Interviewer: How does a small helical binder cover a site that mixes greasy side chains with charged groups and exposed backbone? That is the problem posed by the bacterial response regulator Rcp1.

The target sequence is: MVTTPEANMHILLVEDNPGDIRLVREALAMARLQCQLHVATDGDEAIDFLRRRGRHAQAPRPHLVLLDLNLPGRHGREVLREAKLNPELRSIPVIVLTTSQSEDDVVYAYDLYANCYIAKPSNLDEFMGIVKMIDNFWFSMVILPHGEGT

The starting minibinder, 93 residues long, is: SIPPEVAEIYLEAGVYIMQSKDKKLKKSFEKLVERFKSGEVSDLKSKRKEARKFAKKHPKLFKLLKKKAKVPDSDEDDIISALVRLFAANAAR

The two are predicted to dock like this:
């Protein structure tokens, strides 16, 4: 296990399905990823978290957002727009979890500056795959020398 | 810190490879990670050269990184940097 001199990774999960929230928590625990998972269950809460408003006034800035677009109404797409059009938030990577295999959902999300799209995991093993990718990403951003590859 | 453009390309490439059903791509990636890990490819020039070869060998991935992850300021140099970091991170793990 590699520790960093910085604080733990802060991940914002925007998800309304309690089962999926539980699987993400379990996958993070099994991977022993040193992080703090913050959950917003709708788009308004997610925007408040990102903008540090209301009960989220003391929220940390997330290092990564996991965003399920399949939320009530249009709130998933509004969260993505808010994150990518606000200069203070634009640099936060967003991974979109999609349950749709439809090309329309993928095309729309790319038009909104999303970083990447992942088919939404349906079981713990698939969530473990996502968590391992997040761990690798964090290792690359924090542990590897900043000049690596340049 | 790492430029946001490089971080975004890194994630896109990592996700694409993770979810790909292309056995040639996955094997090519694993072989290059092993060459990074063993020290066969160790200096920056060699790492970037191998990353460019990998990108050319896998044009669907490279095209995706250029077009779908593209914002106006992304360029090929950022793609190669992100790929080198991806190989290095996987080799270190």

Designer: Nonpolar surface generally needs burying, while polar groups need partners in exchange for the water they lose. All structures and binding outcomes here are computed predictions, not measurements.

Interviewer: Does A88R, in binder helix 5, strengthen or weaken the complex?

Designer: Neither, by prediction, so the starting design remains the current lead. Like alanine, arginine touches target Leu144 and Glu148, and it adds a salt bridge to Glu148 and a hydrogen bond to the Pro145 backbone. But binder Arg48, Ser81 and Arg85 lose hydrogen bonds to that same C-terminal tail, which may cancel the gain.

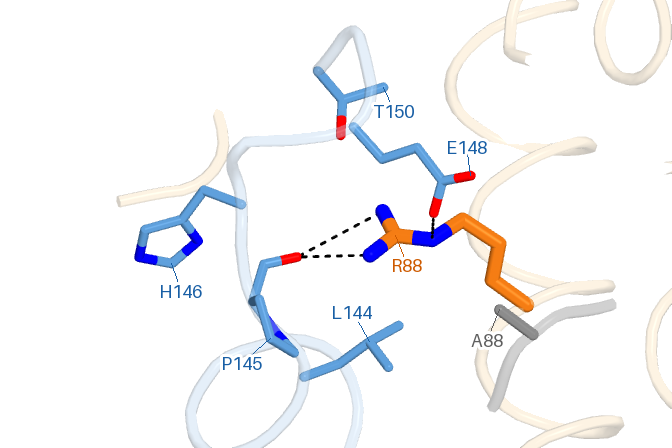
A88R is shown with the old side chain gray, the new one orange, and target residues including Leu144, Pro145 and Glu148 blue. Each close-up shows one of several predicted models, with close polar atoms joined by dashes; the discussion ignores those that don't recur across predictions.

Interviewer: Is the L64R variant, in helix 4, worse at binding than the current lead?

Designer: No, they're predicted to be comparable, and Leu64 stays. Leucine only grazes target Tyr110, whereas arginine hydrogen-bonds to Tyr110 and Tyr117. Those bonds may only repay the cost of taking arginine out of water.

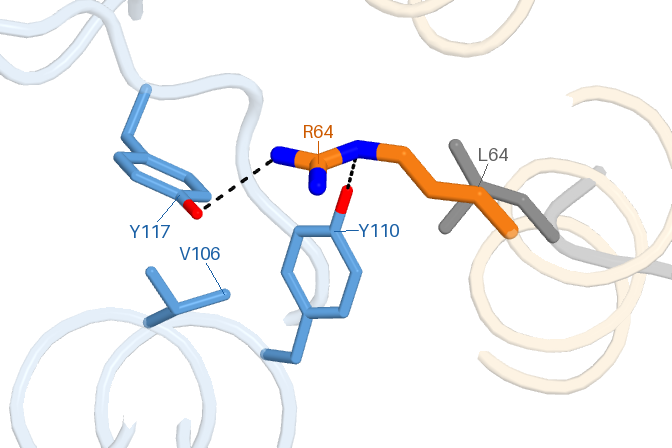
L64R is shown with target Val106, Tyr110 and Tyr117.

Interviewer: Any binding penalty from Y10A, in helix 1?

Designer: Yes, a predicted penalty, so Tyr10 stays. Tyrosine lies against target Phe137 and Ser140 and hydrogen-bonds to the side chain and backbone of Asn136. Alanine keeps none of this, and new contacts from binder Leu11 and Gln19 apparently cannot compensate.

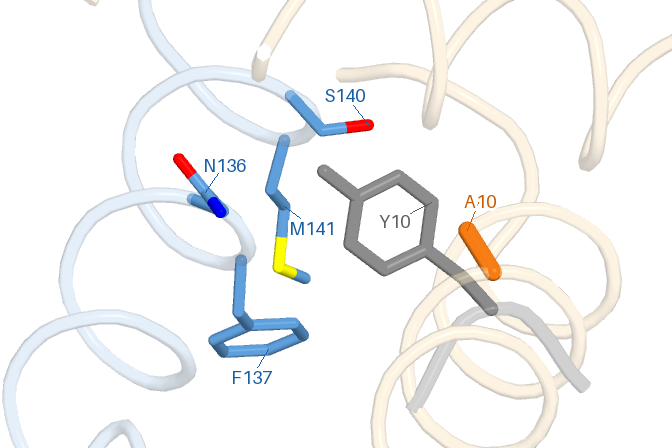
Y10A is shown with target Asn136, Phe137 and Ser140.

Interviewer: What consequence does E12K, also in helix 1, have for binding?

Designer: Essentially none in the model, and it isn't kept. Glutamate touches target Cys116, while lysine touches Asn115. Neither forms a salt bridge, which may be why reversing the charge matters so little.

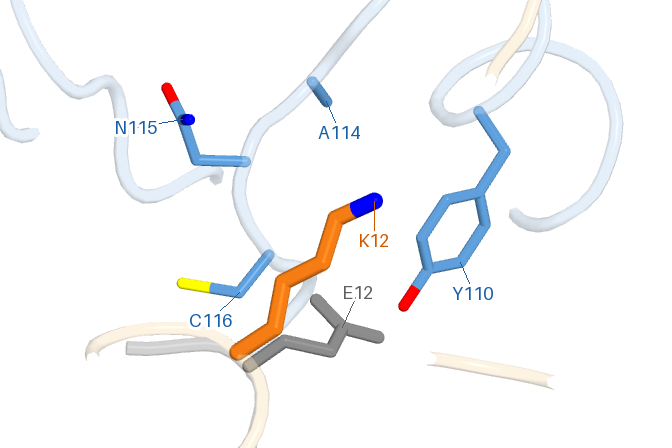
E12K is shown with target Asn115 and Cys116.

Interviewer: True or false: Y10S makes a weaker binder.

Designer: True, it is predicted to be weaker and is dropped. Serine has a hydroxyl but holds none of tyrosine's contacts. Taken with alanine, this suggests that the position needs the ring's reach and surface.

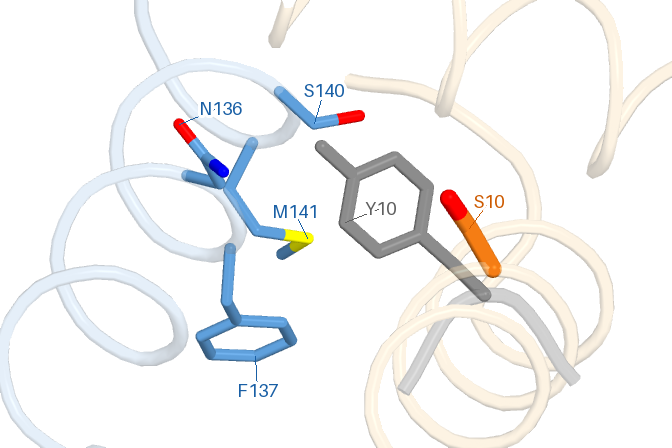
Y10S is shown with target Asn136, Phe137 and Ser140.

Interviewer: Is binding lost with R93M, at the binder's C-terminus?

Designer: No, predicted binding is gained, and this becomes the current lead. Arginine forms a salt bridge with target Asp135 and touches Phe139; methionine rests against Asp135, Asn136 and Phe139. A flexible nonpolar chain may gain more here than an ion pair competing with water.

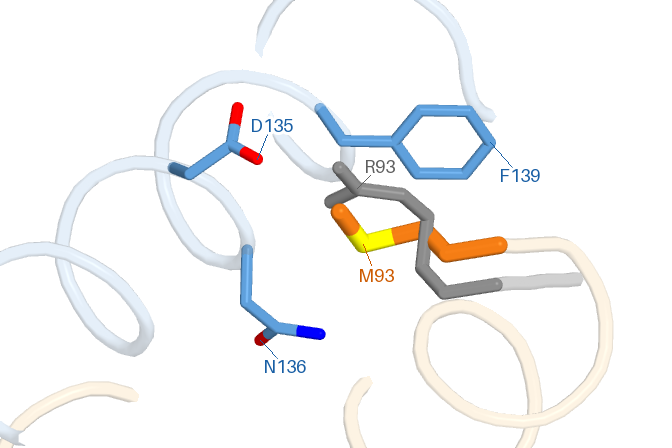
R93M is shown with target Asp135, Asn136 and Phe139.

Interviewer: Does M18Q, in helix 1, strengthen or weaken the complex?

Designer: It is expected to do neither, so Met18 stays. Methionine contacts target Gly129, Ile130 and Met133. Glutamine keeps Met133 and hydrogen-bonds to the Gly129 backbone, apparently an even trade for the lost packing.

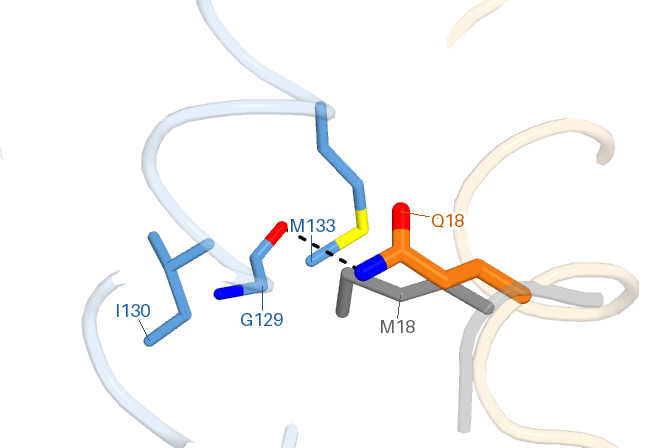
M18Q is shown with target Gly129, Ile130 and Met133.

Interviewer: Is the G14S variant worse at binding than the current lead?

Designer: No, it's predicted to be better, and it joins R93M in the current lead. Both glycine and serine merely brush target Met133, so the local contacts don't explain it. Elsewhere, binder Gln19 gains a hydrogen bond to the target's Tyr117 backbone, while binder Glu8 loses a salt bridge to target Lys84. Replacing glycine may steady helix 1, but that is an inference.

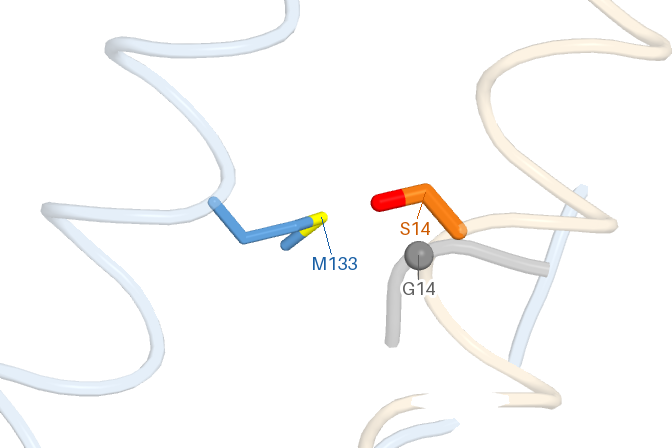
G14S is shown with target Met133.

Interviewer: Any binding penalty from A88H?

Designer: Yes, the model gives a penalty, and Ala88 stays. Histidine keeps the contact with target Leu144 but loses Glu148. Binder Lys47, Arg48 and Arg85 also lose polar links to the tail. Both larger residues tried here seem to disturb that network, and histidine lacks arginine's compensating bonds.

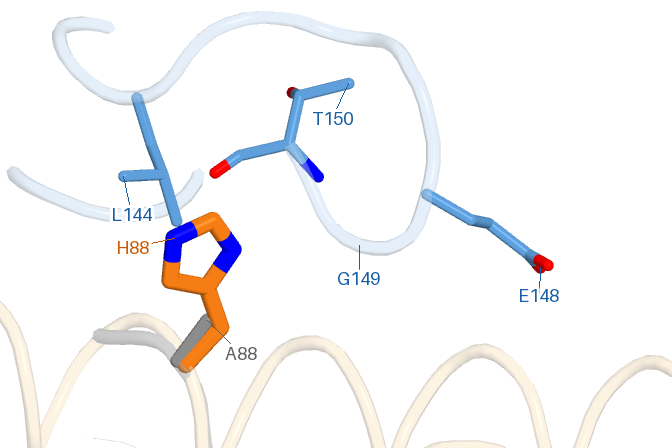
A88H is shown with target Leu144, Glu148 and Gly149.

Interviewer: What does E8L, in helix 1, do to binding?

Designer: Predicted binding is about unchanged, so the mutation is left behind. In the current lead, glutamate only skims target Arg90 and Asn115. Leucine settles against target Pro93 and Ala114, perhaps burying too little to matter.

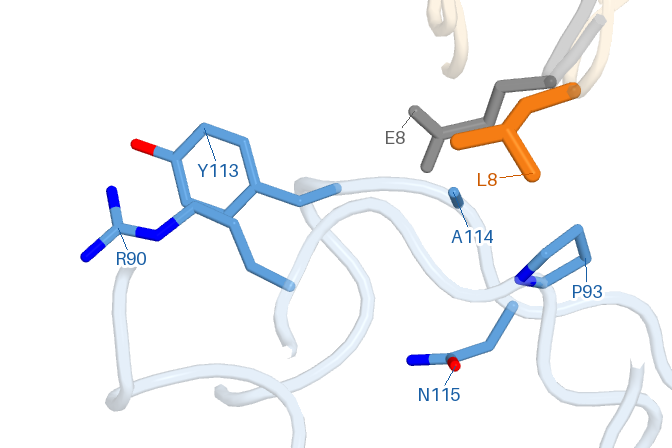
E8L is shown with target Arg90, Pro93, Ala114 and Asn115.

Interviewer: True or false: K47N, in helix 3, weakens binding.

Designer: True in the prediction, so Lys47 stays. Its salt bridge to target Glu148 disappears, and the shorter, neutral asparagine finds no lasting partner. Binder Leu44, Arg48 and Arg85 lose tail contacts too, suggesting that the bridge helps position the tail.

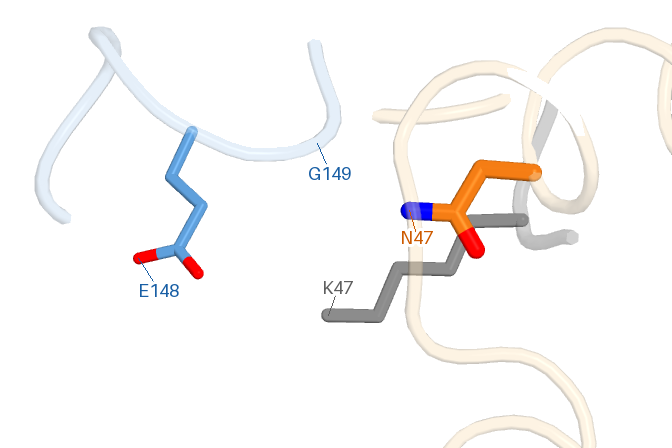
K47N is shown with target Glu148 and Gly149.

Interviewer: Is binding lost with M18L?

Designer: No, it's predicted to be preserved, though the current lead keeps Met18. Contact shifts from target Ile118 and Met133 to Gly129 and Ile130. Together with the glutamine trial, this suggests a tolerant position.

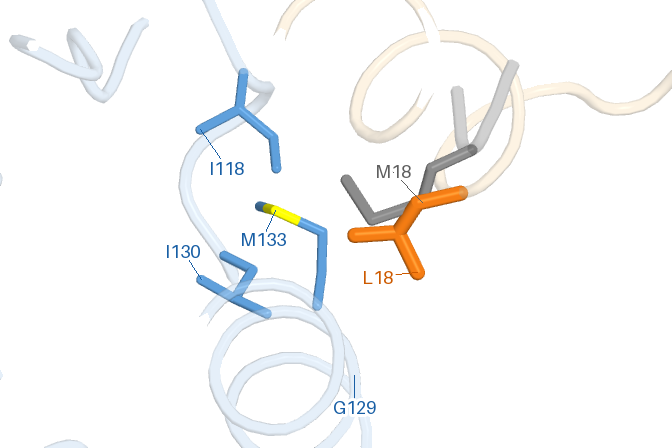
M18L is shown with target Ile118, Gly129, Ile130 and Met133.

Interviewer: Does E8D strengthen or weaken the complex?

Designer: Neither, as modelled, and Glu8 stays. The shorter aspartate has no persistent target contact, but glutamate's glancing contacts with target Arg90 and Asn115 probably leave little to lose.

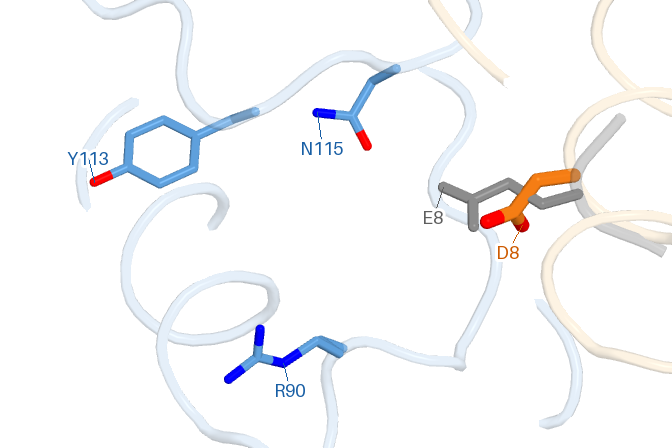
E8D is shown with target Arg90, Tyr113 and Asn115.

Interviewer: Is the P72W variant, in helix 4, a worse binder than the current lead?

Designer: No, it's computed to be better and becomes the current lead. Proline makes no lasting contact, whereas tryptophan lies against target Arg90, and a broad aromatic ring generally suits arginine's flat, charged end. Binder Glu8 also regains its salt bridge to target Lys84. Removing proline might help the helix too, and this trial cannot separate those effects.

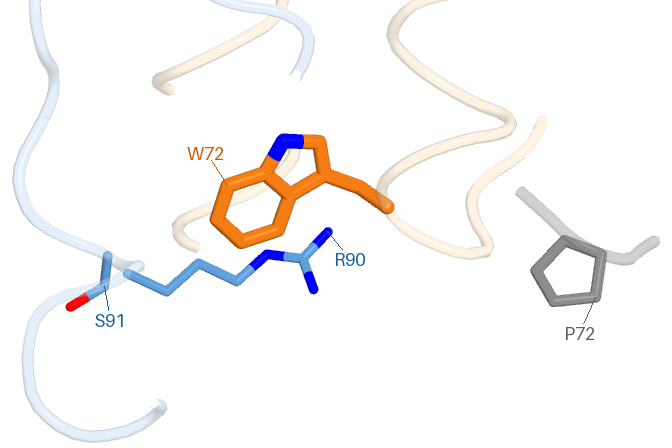
P72W is shown with target Arg90 and Ser91, the old binder overlaid on the new pose.

Interviewer: Any binding penalty from A7F, in helix 1?

Designer: Yes, a penalty is predicted, so Ala7 stays. Phenylalanine keeps alanine's contacts with target Phe137 and Met141 and adds Ser140. However, binder Ile2 and Tyr10 both lose touch with target Met141, so the ring probably crowds its neighbours.

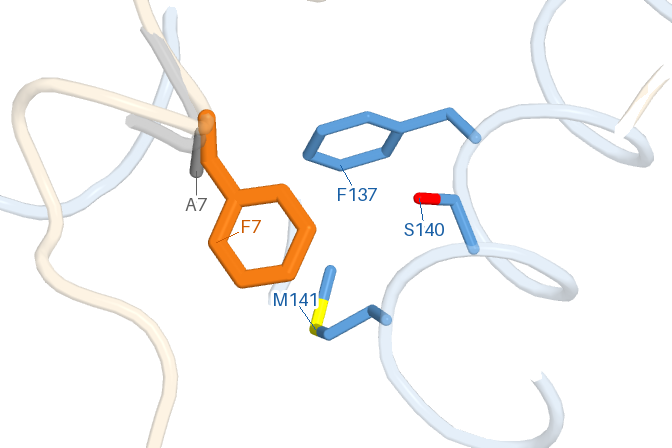
A7F is shown with target Phe137, Ser140 and Met141.

Interviewer: What consequence does R85Q, in helix 5, have?

Designer: Predicted binding becomes weaker, and Arg85 stays. Arginine hydrogen-bonds to the target backbone at Ser140, Pro145, His146 and Glu148, and to the Ser140 side chain. Glutamine keeps the Ser140 bonds and adds one to the Gly147 backbone, but loses the rest, and binder Lys47 loses its salt bridge. Arginine's length and spread of donors seem to gather the tail together.

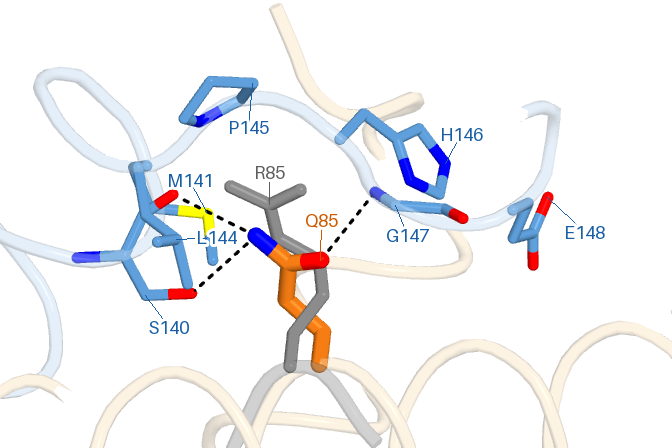
R85Q is shown with target Ser140, Pro145, His146, Gly147 and Glu148.

Interviewer: True or false: K47A makes a weaker binder.

Designer: True, it is expected to be weaker and isn't kept. The salt bridge to target Glu148 goes, and binder Arg48, Ser81 and Val84 lose their hold on target Gly149. As with asparagine, removing the long, positive side chain appears to loosen the tail.

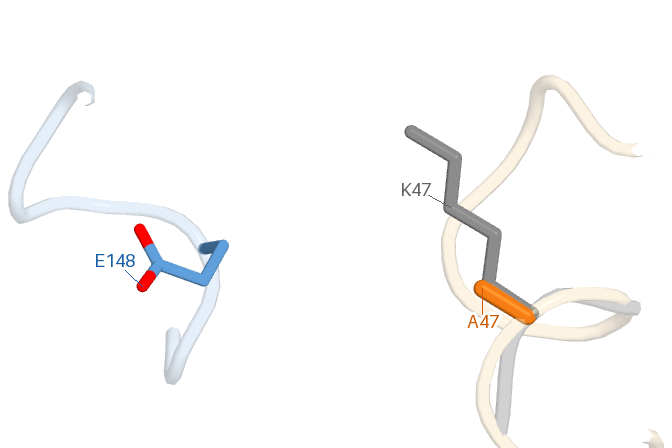
K47A is shown with target Glu148.

Interviewer: Which design is best overall?

Designer: The one carrying G14S/P72W/R93M. It is predicted to bind far better than the start, with a confidently modelled interface.

Its sequence is: SIPPEVAEIYLEASVYIMQSKDKKLKKSFEKLVERFKSGEVSDLKSKRKEARKFAKKHPKLFKLLKKKAKVWDSDEDDIISALVRLFAANAAM

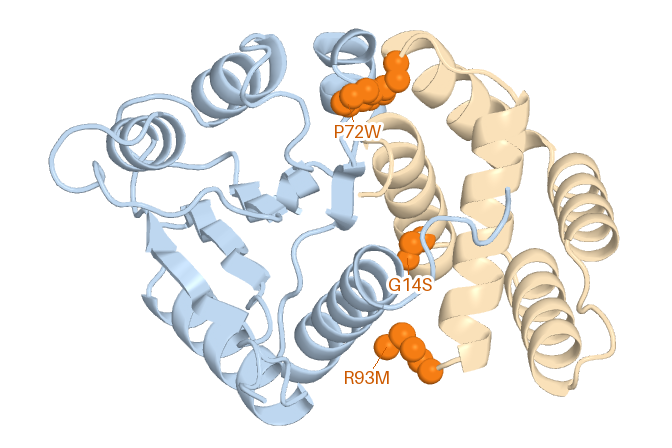
The final complex is shown with the target pale blue, the binder pale orange, and the G14S/P72W/R93M side chains as orange spheres.

Interviewer: So what does this target want from a binder?

Designer: The predictions favor a helix 1 with tyrosine at position 10 against target Asn136 and Phe137, a small residue at 7, and serine over glycine at 14. Binder Leu11 and Val15 cover nonpolar surface nearby, though no trial tests them. For the target's tail, they favor long, positive side chains at binder positions 47 and 85. At the edges, they favor tryptophan at 72 against target Arg90 and methionine at 93 against target Phe139.

Binder positions 8, 12, 18 and 64 accept the substitutions tried without predicted gain, so an added contact is not enough by itself. The predictions argue against shrinking binder Tyr10, replacing Lys47 or Arg85 with shorter neutral residues, and putting bulky rings at 7 or 88, where neighbouring residues lose contacts of their own.